# Shaping a minibinder against HspQ

A tryptophan on a helix was the landmark of this site on HspQ, a heat shock protein from Pseudomonadota. Around it lay other aromatic side chains, polar loops and stretches of strand. The binder was a 92-residue miniprotein. All structures and binding effects were computed, and none was measured.

Target sequence: MGTVTKITRAKFSVGELIHHRLFDYRGVIVDVDGKCQAPDDWYDQVARSRPPKDKPWYHVLVHGSSQSTYVAEQNLEPDPSSDPIDHPLL

Starting binder: SRVLNALKRLFERLKNSKKSREALRIVREFEPELAKLLEEQGGGEQKERRLLKIAEEDPEAAESIYKILVFYMKKKEVRAFANFLFNFLFSQ

Each variant mutated the working design, meaning the best binder so far, and was compared with it.

## 1. Position 90

We begin with phenylalanine 90 to methionine, in the binder's fifth helix. The ring had rested against the target's Phe23 and Tyr25, and its backbone had hydrogen-bonded to Tyr25. Per the model, binding moved downward.

Methionine kept the Tyr25 contacts but lost Phe23. The binder's Gln46 settled against Tyr25, while its Asn83, Phe84 and Phe86 each gave up a contact. A flexible chain probably covered this aromatic patch less well than a flat ring.

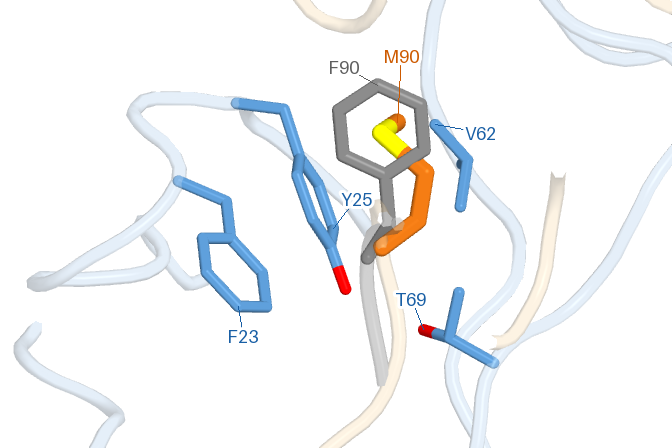
Phenylalanine 90 to methionine near Phe23 and Tyr25, with the old side chain gray, the new one orange and target residues blue. Throughout, dashed lines are the polar contacts of just the one model drawn; only those that persist from model to model count as bonds in the text.

## 2. Positions 84, 89 and 90

This variant combined phenylalanine 84 to threonine, leucine 89 to isoleucine and phenylalanine 90 to valine. Phe84 had covered the target's Trp42, Gln45 and Val46, Leu89 had grazed Phe23, and Phe90 had met Phe23 and Tyr25. Together the mutations produced far looser predicted binding.

No reliable complex emerged. Two rings had gone, and all the replacements were beta-branched, which helices tend to disfavor, but no single mutation could be blamed.

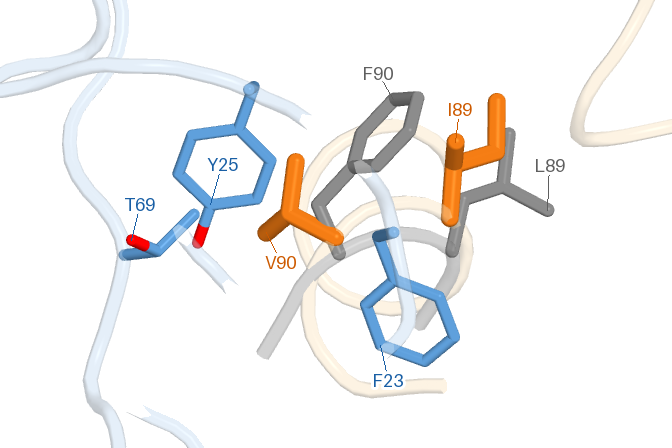
Phenylalanine 90 to valine and leucine 89 to isoleucine, overlaid on the earlier pose near target Phe23 and Tyr25.

## 3. Position 90

Phenylalanine 90 to isoleucine replaced only the ring facing the target's Phe23 and Tyr25. The target was predicted to be bound far worse than by the working design.

The binder's placement became uncertain. With methionine also falling short, this suggested that the patch needed aromatic shape as well as hydrophobicity.

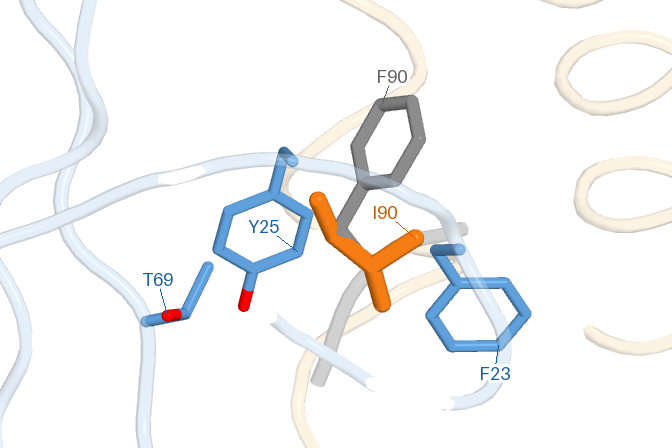
Phenylalanine 90 to isoleucine beside target Phe23, Tyr25 and Thr69.

## 4. Positions 58, 83 and 86

Next came aspartate 58 to glutamate, asparagine 83 to threonine and phenylalanine 86 to serine. On the target, Asp58 had formed a salt bridge with Arg48, Asn83 had hydrogen-bonded to Gln67, and Phe86 had lain across Val62, Ser65, Gln67 and Thr69. The combination was computed to be strongly unfavorable.

The model could not settle on an arrangement. Serine probably left Phe86's surface uncovered, though the other mutations may have contributed.

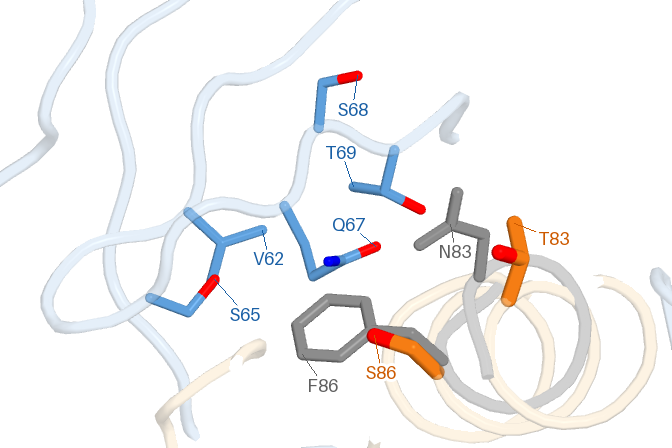
Phenylalanine 86 to serine and asparagine 83 to threonine near target Val62, Gln67 and Thr69.

## 5. Position 46

Glutamine 46 to glutamate altered a third-helix residue that had brushed the target's Asp24 and Tyr25. Modelled binding moved sharply downward.

Glutamate retained only a faint contact with Asp24. The side chains were nearly the same size, so repulsion between neighboring negative charges was the likely cause.

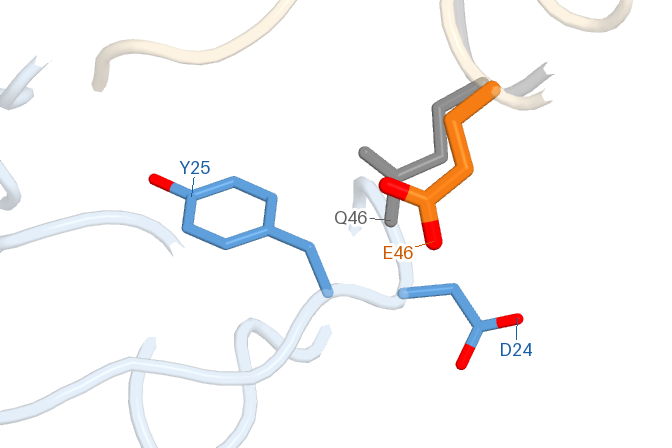
Glutamine 46 to glutamate beside target Asp24 and Tyr25.

## 6. Positions 86, 87 and 92

Here the mutations were phenylalanine 86 to histidine, asparagine 87 to aspartate and glutamine 92 to threonine. Phe86 had covered the target's Val62 patch, and Asn87 had skimmed Val46 and Ser68 through Tyr70. Gln92, the binder's last residue, had nestled against Phe23 and Ala47, hydrogen-bonding with His20, Arg48, Ser49, Tyr70 and Asn75. The set produced much looser computed binding.

There was no trustworthy structure to inspect. A more polar ring, an added charge or a shorter terminal side chain could each have been responsible.

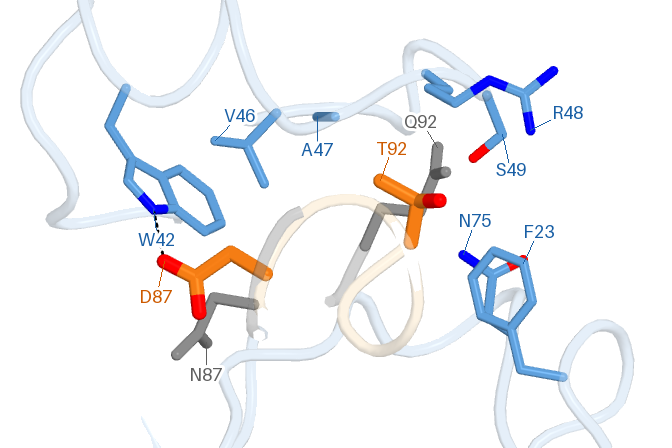
Glutamine 92 to threonine and asparagine 87 to aspartate near target Phe23, Val46, Arg48 and Ser49.

## 7. Position 17

Serine 17 to glutamate changed a second-helix residue with no lasting contact to HspQ. The target was predicted to be bound better, and this became the working design.

Glutamate also stayed clear of the target, so contacts did not explain the gain. It may have steadied the helix, which glutamate generally favors more than serine does.

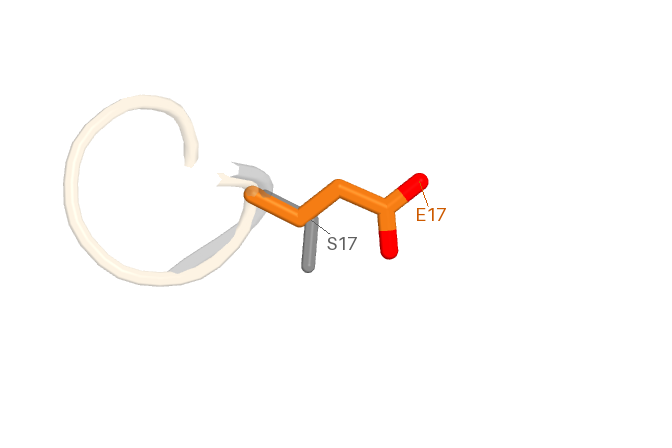
Serine 17 to glutamate, with no target residue near enough to draw.

## 8. Position 68

Isoleucine 68 to methionine lay in the fourth helix, where isoleucine had made no consistent target contact. The mutation was unfavorable for predicted binding.

Methionine just reached the target's Gln45, while the binder's Phe84 lost Val46. That may have been a poor exchange in this setting, though the contacts gave only a weak explanation.

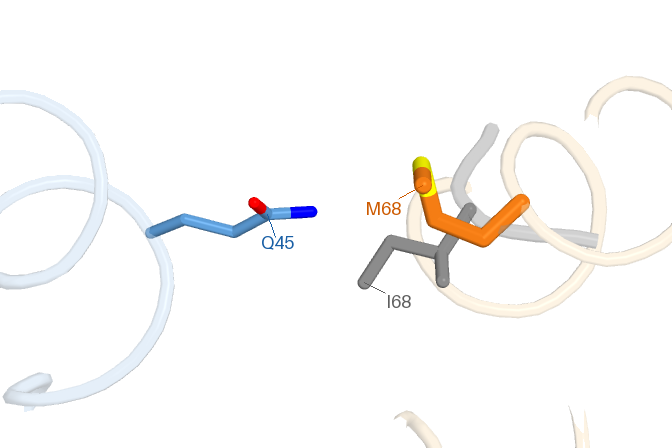
Isoleucine 68 to methionine beside target Gln45.

## 9. Positions 41, 86 and 91

This variant joined glutamine 41 to proline, phenylalanine 86 to histidine and serine 91 to alanine. Gln41 had paired backbones with the target's Ser66 and leaned on Gln67, and Phe86 had covered the Val62 patch. Ser91 had touched Trp42 and hydrogen-bonded to Tyr70's backbone. Per the model, binding moved far downward.

No dependable pose was found. Proline lacks a backbone NH, histidine is more polar and alanine has no hydroxyl, but their effects could not be separated.

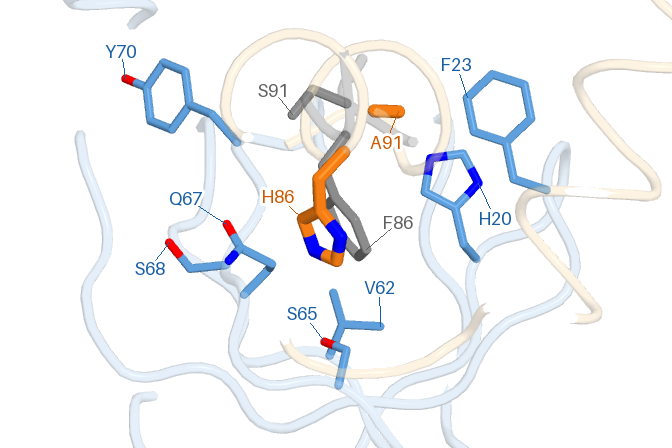
Serine 91 to alanine and phenylalanine 86 to histidine, overlaid on the earlier pose near target Val62, Gln67 and Tyr70.

## 10. Position 92

Glutamine 92 to isoleucine changed the terminal residue, whose side chain had hydrogen-bonded to the target's Arg48 and Ser49. It produced far looser predicted binding.

The complex could no longer be modelled with confidence. Isoleucine, like threonine earlier, lacked the long reach and amide tip that probably suited this polar loop.

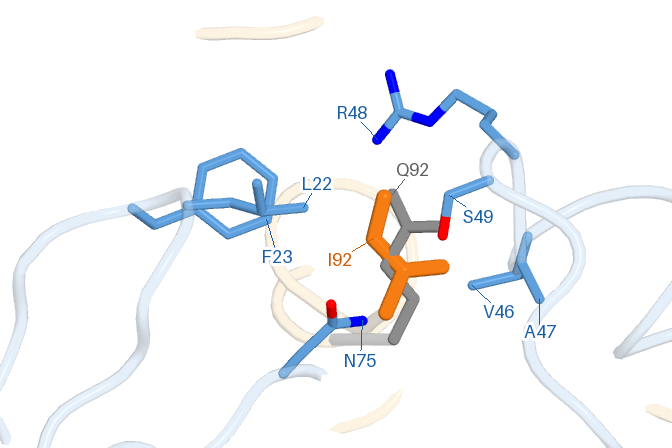
Glutamine 92 to isoleucine among target Phe23, Ala47, Arg48, Ser49 and Asn75.

## 11. Position 88

Phenylalanine 88 to valine replaced a fifth-helix ring lying against the target's Gln45, Val46 and Arg48. The model expected the target to be bound much worse.

It offered no convincing placement. Valine was probably too short to span those residues, and less comfortable in a helix.

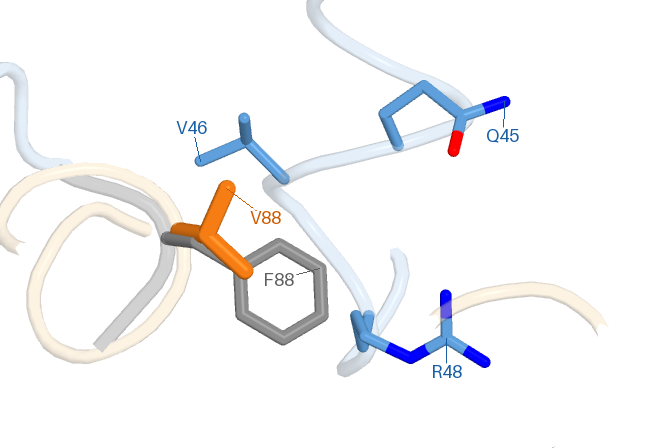
Phenylalanine 88 to valine beside target Gln45, Val46 and Arg48.

## 12. Position 46

Glutamine 46 to leucine revisited the light contact with the target's Asp24 and Tyr25. It was favorable for predicted binding and joined Glu17 in the working design.

Leucine grazed Phe23 as well. The binder's Arg49 gained a salt bridge with Asp24, although Phe84 lost Val46. Given the glutamate result, an uncharged, hydrophobic neighbor seemed to suit the target's rings while leaving Asp24 free to pair with arginine.

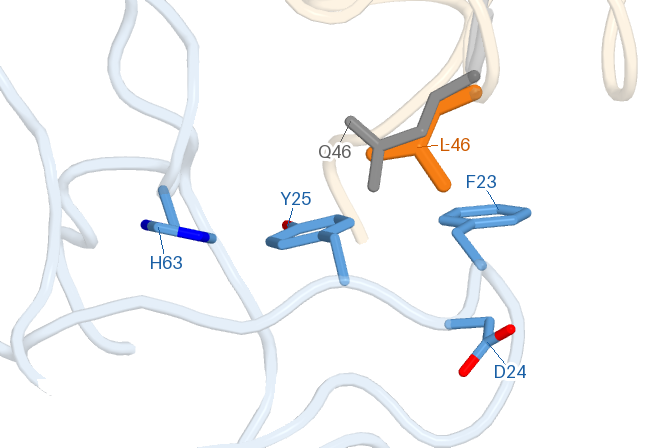
Glutamine 46 to leucine near target Phe23, Asp24 and Tyr25.

## 13. Position 61

Alanine 61 to glycine removed a fourth-helix methyl group from a residue that had scarcely touched the target's Arg48. Computed binding moved steeply downward.

The binding arrangement became doubtful. So faint a contact hardly explained this, and glycine's flexibility may instead have loosened the helix.

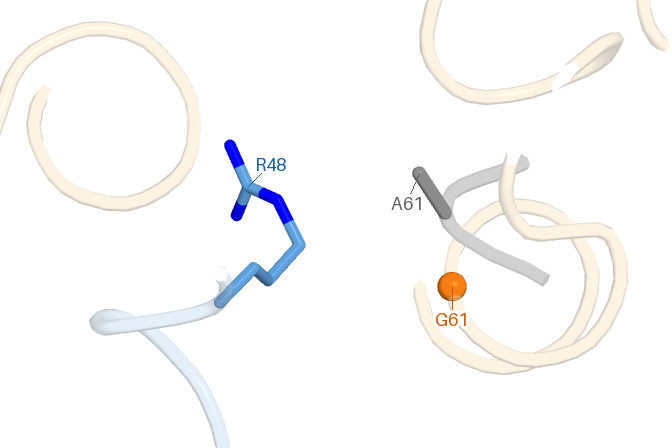
Alanine 61 to glycine near target Arg48.

## 14. Position 50

Arginine 50 to leucine changed a third-helix residue resting on the target's Phe23. It produced much looser modelled binding.

Leucine still met Phe23, and the binder's Phe84 regained Val46, so the contacts did not account for the drop. Arginine's positive charge may have mattered beside the aromatic ring and nearby Asp24.

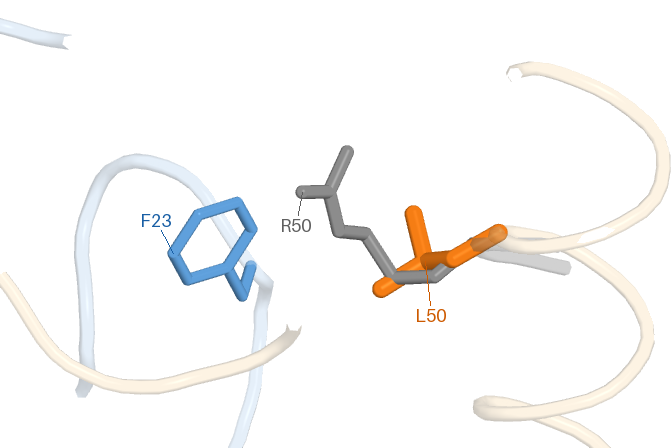
Arginine 50 to leucine against target Phe23.

## 15. Position 86

Phenylalanine 86 to leucine changed only the ring spanning the target's Val62, Ser65, Gln67 and Thr69. The target was predicted to be bound far worse.

No credible complex resulted. Leucine preserved hydrophobicity but probably lacked the broad face this surface needed.

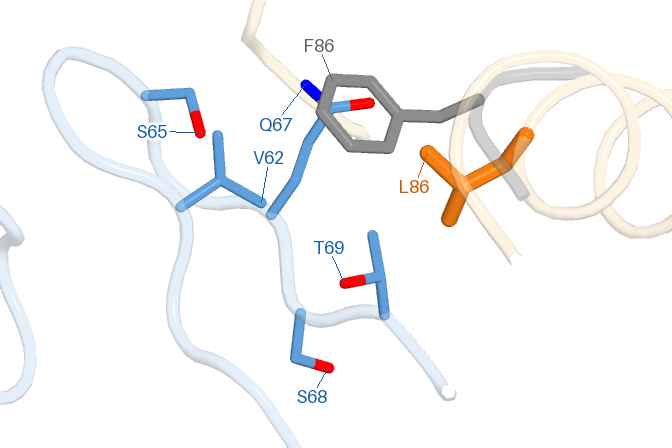
Phenylalanine 86 to leucine near target Val62, Ser65, Gln67 and Thr69.

## 16. Position 60

Glutamate 60 to tryptophan replaced a fourth-helix residue in light contact with the target's Arg48. The model judged it strongly unfavorable for binding.

The binder's position was left unresolved. Losing a negative charge beside arginine, or crowding the site with a bulky ring, could have explained it.

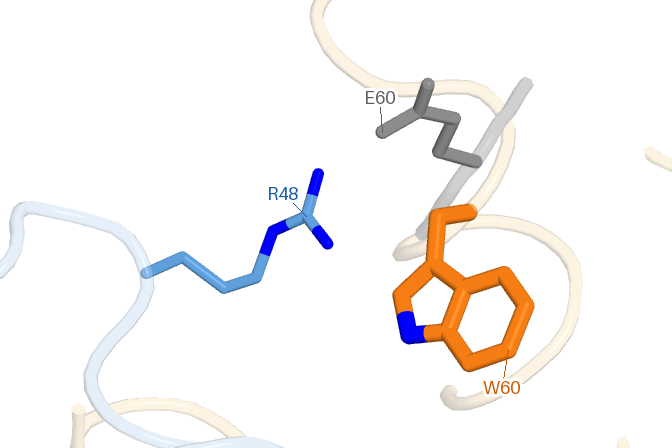
Glutamate 60 to tryptophan, overlaid on the earlier pose beside target Arg48.

## 17. Positions 35, 43 and 68

This variant combined alanine 35 to glutamate, glycine 43 to alanine and isoleucine 68 to methionine. Ala35 and Ile68 had lacked steady target contacts, while Gly43, in a loop, had paired backbones with the target's Gly64. Per the model, binding moved upward, and all three mutations entered the working design.

Glu35 stayed off the interface, Ala43 kept the Gly64 bond, and Met68 now sat against Gln45. The backbones of the binder's Glu40 and Gln41 gained hydrogen bonds to Ser66 and Ser65, respectively. Alanine may have stiffened the loop, but no mutation could claim the credit. Met68 alone had lowered predicted binding in an earlier background, so context apparently mattered.

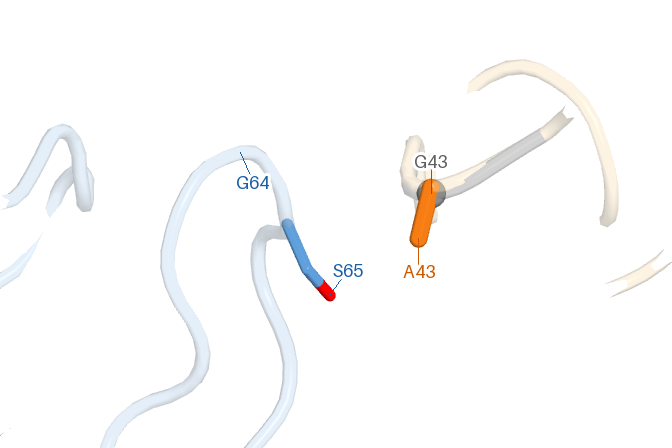
Glycine 43 to alanine beside target Gly64 and Ser65.

## 18. Position 86

Phenylalanine 86 to methionine put a flexible chain where the ring had covered the target's Val62, Ser65, Gln67 and Thr69. It produced far looser predicted binding.

Methionine held Val62 and Gln67 but missed Ser65 and Thr69, and the binder's Phe88 lost Gln45 and Val46. As with leucine, the ring's breadth seemed to be missing, and it may also have helped seat the helix.

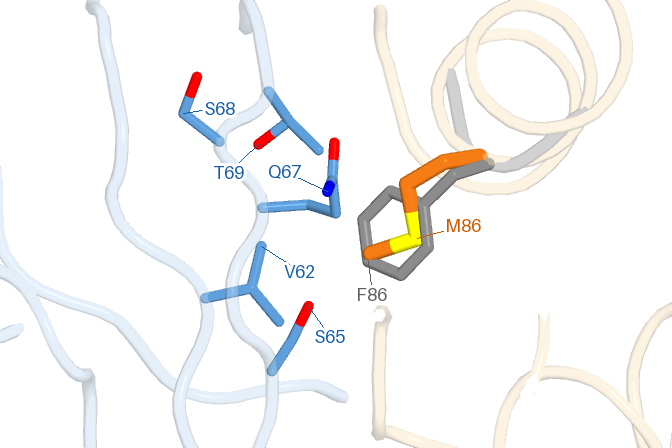
Phenylalanine 86 to methionine near target Val62, Ser65, Gln67 and Thr69.

## 19. Positions 41, 46 and 91

Here the mutations were glutamine 41 to methionine, leucine 46 to glutamine and serine 91 to alanine. Gln41 had engaged the target's Ser65 through Gln67, Leu46 had brushed Phe23 through Tyr25, and Ser91 had met Trp42 and Tyr70's backbone. The target was predicted to be bound much worse.

Met41 lost the Ser65 bond, and Gln46 grazed only Tyr25. Ala91 kept Trp42 but traded the Tyr70 bond for a backbone bond to Thr69, while the binder's Phe90 lost Phe23. Reversing the helpful leucine probably contributed, though the shares were unknown.

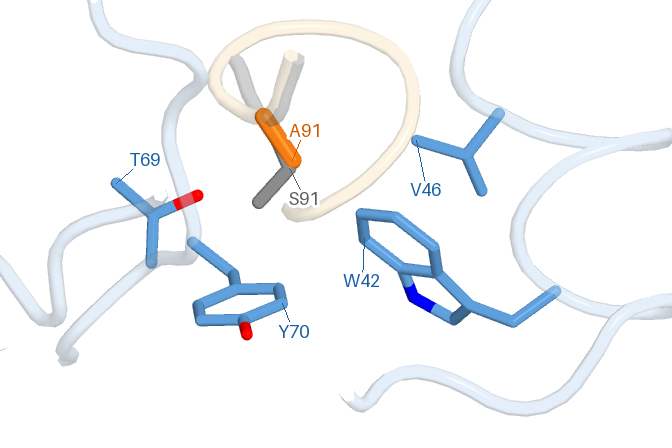
Serine 91 to alanine near target Trp42, Thr69 and Tyr70.

## What the predictions favored

The best design came from variant 17, with a confidently modelled interface and far better predicted binding than the start. It carried serine 17 to glutamate, alanine 35 to glutamate, glycine 43 to alanine, glutamine 46 to leucine and isoleucine 68 to methionine.

Final binder: SRVLNALKRLFERLKNEKKSREALRIVREFEPELEKLLEEQGAGELKERRLLKIAEEDPEAAESIYKMLVFYMKKKEVRAFANFLFNFLFSQ

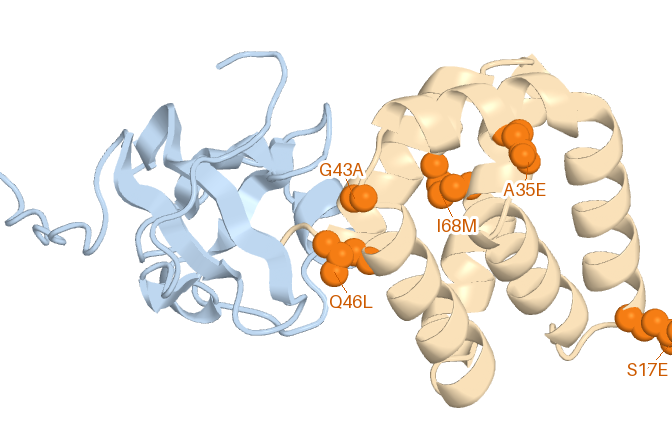
The final complex, with the target pale blue, the binder pale orange and side chains differing from the start as orange spheres.

The predictions favored broad aromatic side chains on the binder's last helix: Phe86 over the target's Val62 patch, Phe88 against Gln45, Val46 and Arg48, and Phe90 on Phe23 and Tyr25. Beyond them, Gln92 supplied a long polar side chain for the Arg48–Ser49 loop. Phe84 and Ser91 also lined the interface, though neither was changed alone.

Around that core, the models favored leucine at binder position 46, arginines at 49 and 50 facing the target's Asp24 and Phe23, and acidic residues at 58 and 60 facing Arg48. They also kept binder residues 40, 41 and 43 hydrogen-bonded through their backbones to the target's Gly64–Ser66 loop.

They argued against aliphatic substitutes for the rings at 86, 88 and 90, a negative charge at 46, and hydrophobic replacements for Arg50 or Gln92. In the fourth helix, they disfavored tryptophan at 60 and glycine at 61.